Researcher: The target is the molybdopterin synthase sulfur carrier subunit from Pseudomonadota.

Target sequence: MVKILFFGDLVDTLGMASDEIELQPDVTDVERLLFVLSRRGEMWKKMLLGNPKLSVTVNKQFAEKSSAVKDGDEIALVGFAVA

Starting nanobody, numbered sequentially along the chain: QVQLVETGGGLVQPGGSLRLSCTASGFTFSSYDMHWVRQAPGKGLEWLSGIIVALGLMFYADSVKGRFTISRDNAKNTLYLQMNSLQPDDTAVYFCAKAEISGRRRLSRYWGQGTQVTVSS

Structure prediction before any mutation:
Amino acid sequence: MVKILFFGDLVDTLGMASDEIELQPDVTDVERLLFVLSRRGEMWKKMLLGNPKLSVTVNKQFAEKSSAVKDGDEIALVGFAVA
Amino acid sequence: QVQLVETGGGLVQPGGSLRLSCTASGFTFSSYDMHWVRQAPGKGLEWLSGIIVALGLMFYADSVKGRFTISRDNAKNTLYLQMNSLQPDDTAVYFCAKAEISGRRRLSRYWGQGTQVTVSS
């Protein structure tokens, strides 16, 4: 299980402030995680895949799309530049 | 009642620096995310920087990264924006903003009257 926190405009646009999901074995980095979440809908796809201003942290440290994710991690998705 | 009062704006030459202050009252300052936004003449609001308490991190828009530094002093209930290497495109009214209570949704934002920054020769 990983905990996902949403900050900024993402709270309003995605309709939730937090989530908790079970990682499938092939979801091993941030890029894959964002892809899984993007399948939830068009707004999710726009905000997570089509948003160059998205920032991601893993366990309170800045992360890149290639950064590893694993069970027990806390992932924050931060988006402020969607004006 | 939440109040935010921005100060420290003014007229500066290109390449100059200013430090903006935002004095807060009416809420537990240290518990809320705080942000700086600006509005240039005839433009919409632009988010610049924020402090996210739950993460202990500061975030910046690409347009100001490396030039602006957000900080706060919880003992003084004051948020700061240090602005270096100012250019004419930074001319705007600058506002500080408090994140909404609970963080579940962003239906409204609290901000002050703003402080004018003018960068001109």

Modeller: Every structure and every gain or loss described here is computed, not measured.

Researcher: What does F59I do in the binder's CDR2?

Modeller: Predicted affinity decreases sharply. F59 rests against target S55, F62 and V78, and with isoleucine there is no reliable pose. A smaller, branched side chain probably cannot cover the same surface as the flat ring.

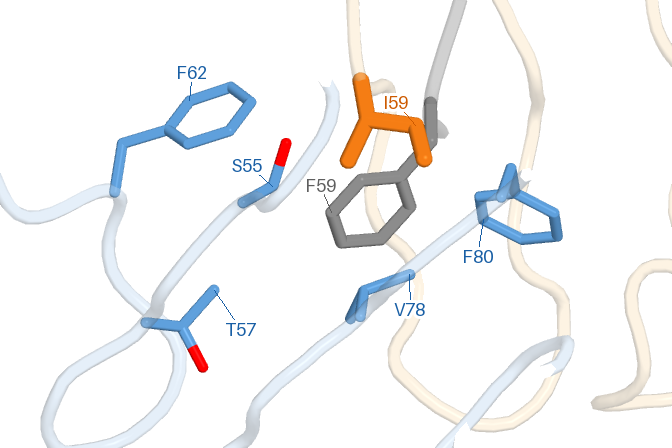
F59I near target S55, F62 and V78, with the old side chain gray, the new one orange and target residues blue. In every panel, a dashed line is a polar contact in that particular model; some don't hold up in repeat predictions, and the text doesn't count them.

Researcher: And R106Y, in CDR3?

Modeller: It is predicted to be helpful, and this becomes the working design. Arginine only grazes target D12, whereas tyrosine lies against target F80 and hydrogen-bonds to the A81 backbone. Its ring and hydroxyl seem to suit a site offering both nonpolar and polar partners.

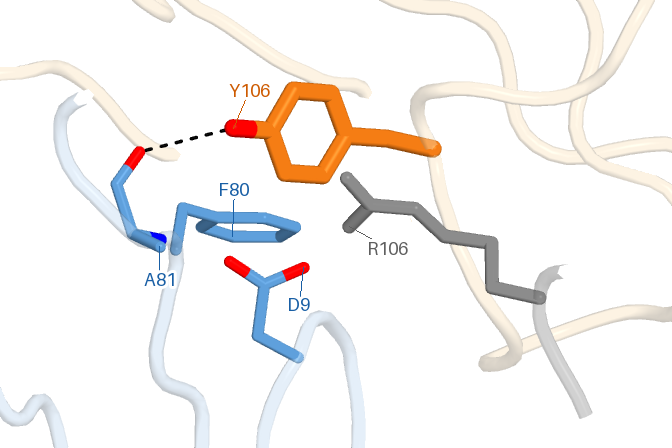
R106Y near target D9, F80 and A81, with the old binder laid onto the new pose.

Researcher: What about M58F and F59A in CDR2, with G103I in CDR3?

Modeller: Together they are predicted to be very harmful. M58 brushes target F62, and G103 brushes target G8 and V11. Removing the well-packed F59 ring is a plausible cause, but the pose is uncertain and the three effects cannot be separated.

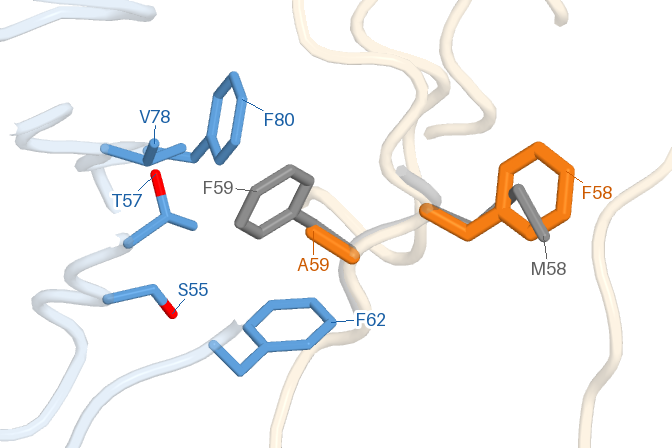
F59A and M58F laid onto the earlier pose, near target S55, F62 and V78.

Researcher: How does A54D fare in CDR2?

Modeller: Predicted affinity decreases. Both side chains touch target F7, so the contacts alone don't explain it. Perhaps a carboxylate gives up favorable contact with water beside that nonpolar ring.

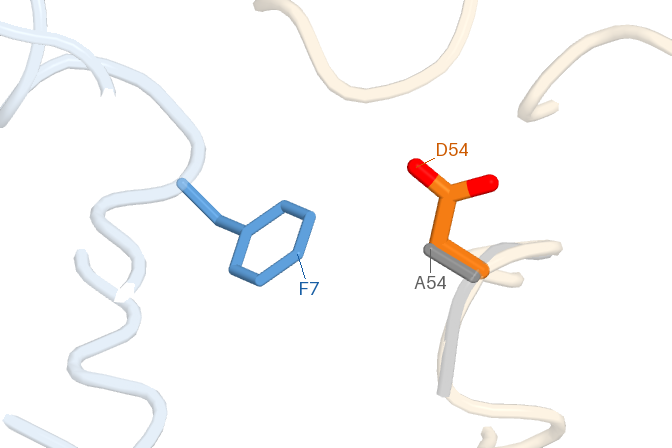
A54D beside target F7.

Researcher: What happens with S108I, in CDR3?

Modeller: Predicted affinity increases greatly, and the substitution joins R106Y in the working design. Serine has no consistent partner, but isoleucine reaches target F80. It probably extends the hydrophobic enclosure that binder H35, W47 and I52 form around that ring.

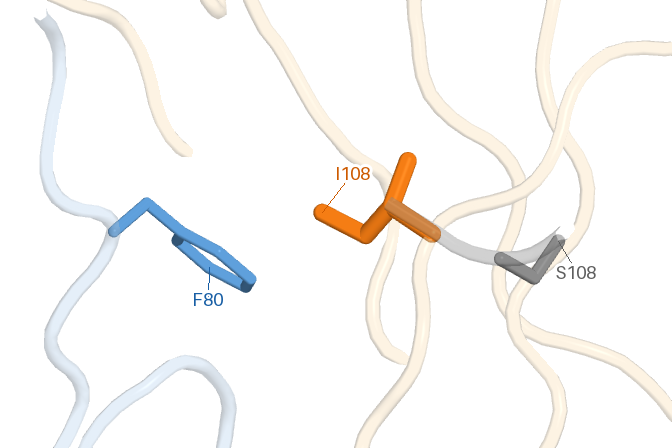
S108I beside target F80.

Researcher: And R105G, in the same loop?

Modeller: It is predicted to be very harmful. R105 lies against target D12 and forms a salt bridge with it, while glycine only skims target V11 and D12. Binder I108 also loses its contact with target F80, suggesting that the change unsettles more of the loop.

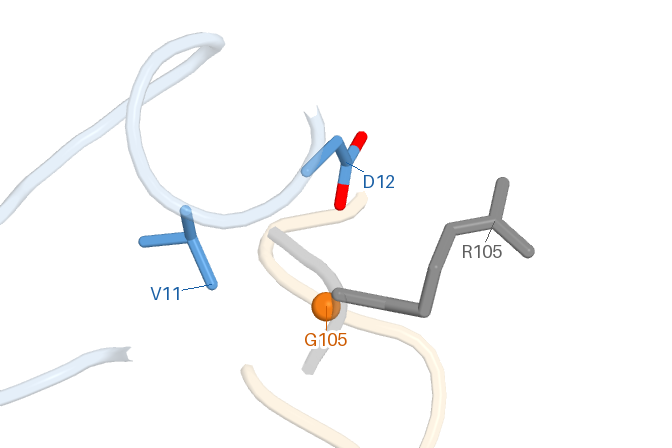
R105G near target V11 and D12.

Researcher: What does D33I do in CDR1?

Modeller: There is a large decrease in predicted affinity. D33 hardly meets target F7, yet the isoleucine design cannot be placed reliably. So faint a contact doesn't account for the loss.

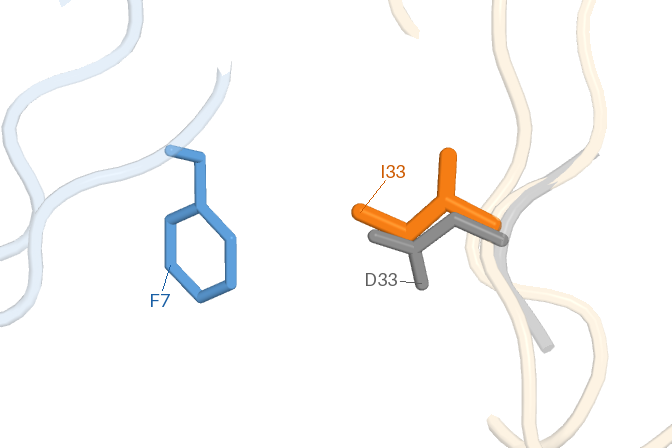
D33I laid onto the earlier pose, near target F7.

Researcher: Suppose F59L is combined with R104Y and I108L in CDR3?

Modeller: Predicted affinity decreases steeply, and no clear pose emerges. R104 only brushes target V11, D12 and G15, but F59 and I108 both sit against hydrophobic target residues. Reshaping them may spoil the fit, though no single substitution can be blamed.

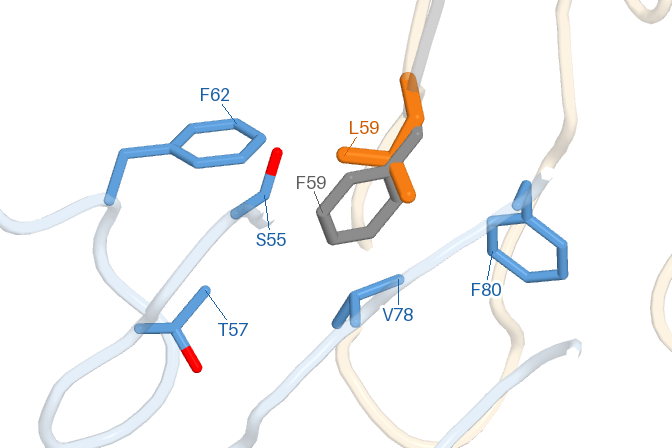
F59L near target S55, F62, V78 and F80.

Researcher: How about L55G, in CDR2?

Modeller: That is predicted to be highly harmful. L55 covers target F7 and A76, and the glycine design has no dependable pose. Removing the side chain probably uncovers this nonpolar patch and may loosen the loop.

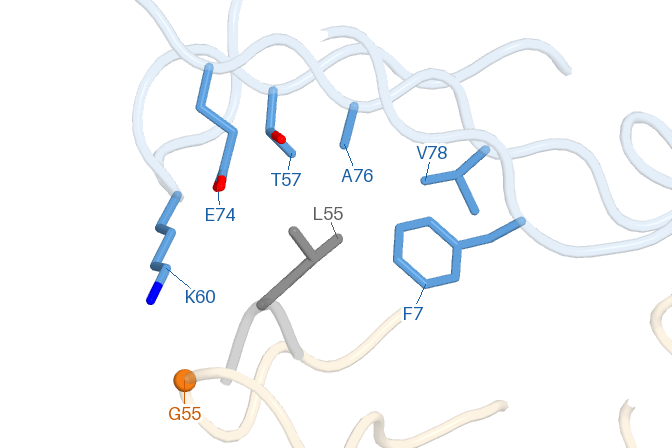
L55G laid onto the earlier pose, near target F7 and A76.

Researcher: What of L57D and F59I in CDR2, plus G103E?

Modeller: Predicted affinity decreases greatly, leaving the binding geometry unresolved. L57 normally leans on target T57 and F62, while G103 has no stable contact in the working design. F59I already fares badly alone, and a charge replacing leucine beside an aromatic ring may add to the cost.

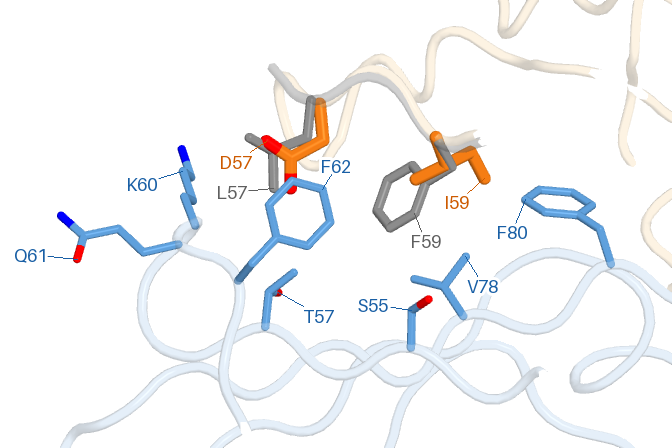
F59I and L57D laid onto the earlier pose, near target T57, F62 and V78.

Researcher: And F59Y with G103F and R104S?

Modeller: This design is predicted to be very harmful to binding, and its pose is unreliable. Tyrosine adds a hydroxyl where F59 meets the target, phenylalanine adds bulk at 103, and serine shortens the lightly engaged R104. Crowding is possible, but the cause isn't isolated.

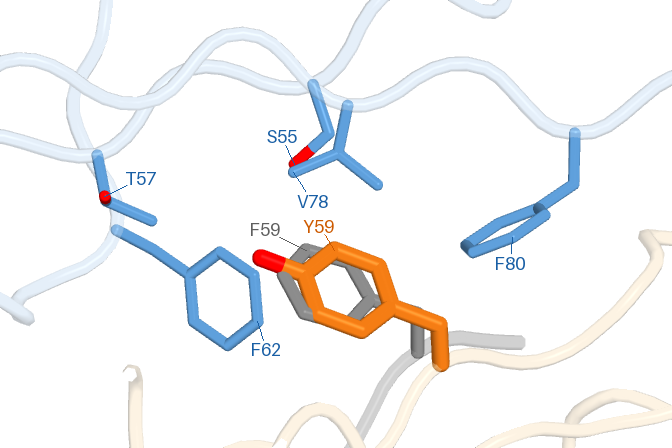
F59Y near target S55, F62 and V78.

Researcher: What does Y106V do?

Modeller: It brings a large decrease in predicted affinity. In the working design, Y106 contacts target G8, V11 and F80 and has a backbone hydrogen bond to D12. Valine keeps only target F80, and binder I108 loses its hold on that ring. The tyrosine appears both to span the site and to support its neighbor's packing.

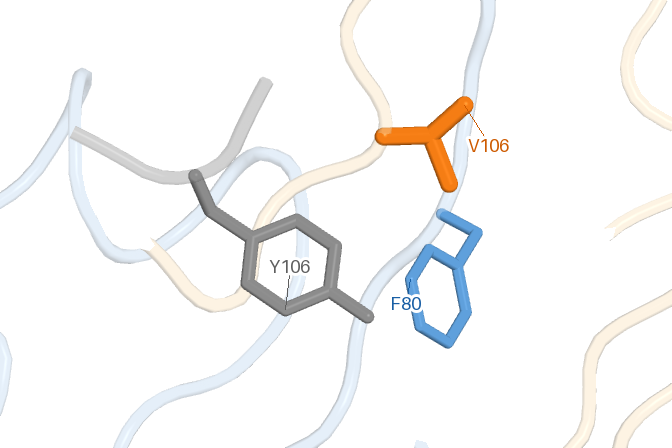
Y106V beside target F80, with the old binder laid onto the new pose.

Researcher: How do A54R and M58A in CDR2 fare with L107A in CDR3?

Modeller: The set is predicted to be helpful, and all three enter the working design. R54 keeps alanine's contact with target F7, adds L5 and forms a salt bridge with E74, despite the target's positive K3 nearby. Position 58 still just grazes target F62, and 107 has no regular partner before or after. The arginine's reach and charge are the likeliest explanation, but it isn't tested alone.

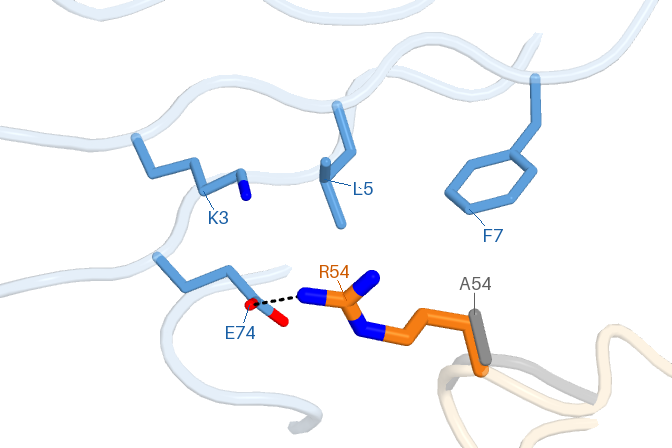
A54R among target K3, L5, F7 and E74.

Researcher: What about H35I in CDR1, with R54D and R104L?

Modeller: Predicted affinity decreases sharply, with no trustworthy pose. In the working design, H35 touches target F80, R54 pairs with target E74, and R104 lies against target G15 and hydrogen-bonds to its backbone. Aspartate could repel E74, and leucine's side chain cannot donate a hydrogen bond, so several losses may combine.

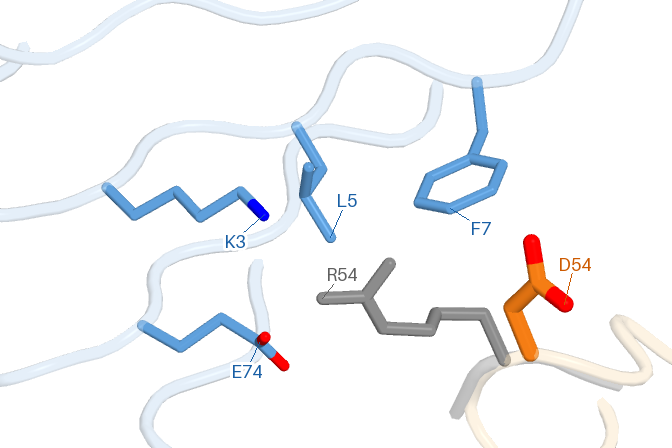
R54D among target K3, L5, F7 and E74.

Researcher: And L55D, R104V and Y106T together?

Modeller: They are predicted to be strongly harmful, and the binder's placement becomes uncertain. Aspartate puts charge where L55 meets target F7 and A76. Valine lacks arginine's reach toward target G15, and threonine replaces a ring that now spans target F7, G8, V11 and F80. Any of these could contribute.

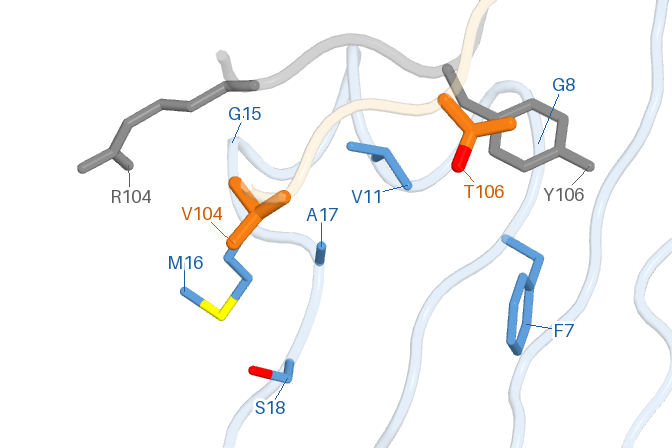
Y106T and R104V laid onto the earlier pose, near target F7, G8, V11 and G15.

Researcher: What does F59L do by itself?

Modeller: Predicted affinity decreases. Leucine retains target F62 and V78 but misses S55, and binder R105 no longer rests on target D12. A nonpolar chain seems to do only part of the ring's job.

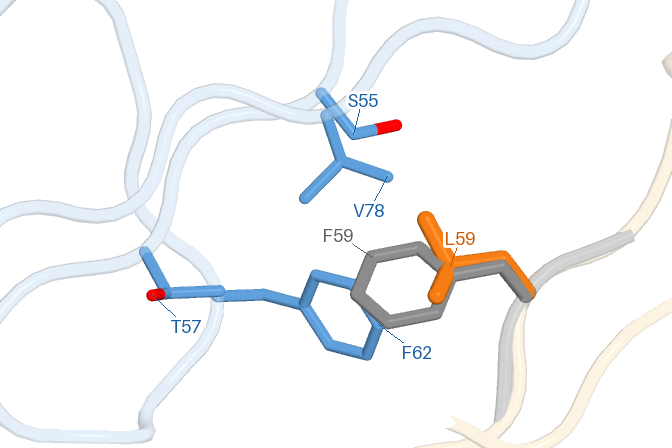
F59L near target S55, T57, F62 and V78.

Researcher: Which design ranks highest overall?

Modeller: The one carrying A54R, M58A, R106Y, L107A and S108I. Its predicted affinity is far above that of the start, and its interface is modelled with confidence.

Its sequence: QVQLVETGGGLVQPGGSLRLSCTASGFTFSSYDMHWVRQAPGKGLEWLSGIIVRLGLAFYADSVKGRFTISRDNAKNTLYLQMNSLQPDDTAVYFCAKAEISGRRYAIRYWGQGTQVTVSS

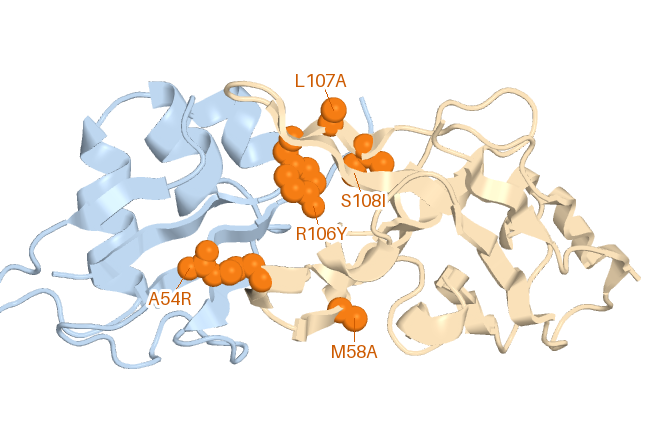
The whole final complex, with the target pale blue, the binder pale orange and side chains that differ from the start as orange spheres.

Researcher: What does this target want from a binder?

Modeller: The predictions favor close, largely hydrophobic packing around three target phenylalanines. Target F80 is surrounded by binder H35, framework W47, I52, Y106 and I108, with tyrosine preferred to arginine or valine at 106, and isoleucine to serine at 108. Target F7 is covered by binder I52, R54, L55 and Y106. Target F62 takes binder L57 and F59, where phenylalanine outperforms leucine and isoleucine.

Around that core, they favor long, positive side chains: binder R105 at target D12 and, on evidence from combined substitutions only, R54 at target E74 and R104 at the target's G15 backbone. They disfavor glycine at binder positions 55 and 105, aspartate at 54, and losing the ring at 59 or 106. Isoleucine at 33 is also disfavored, a reminder that a residue with little target contact is not necessarily free to change.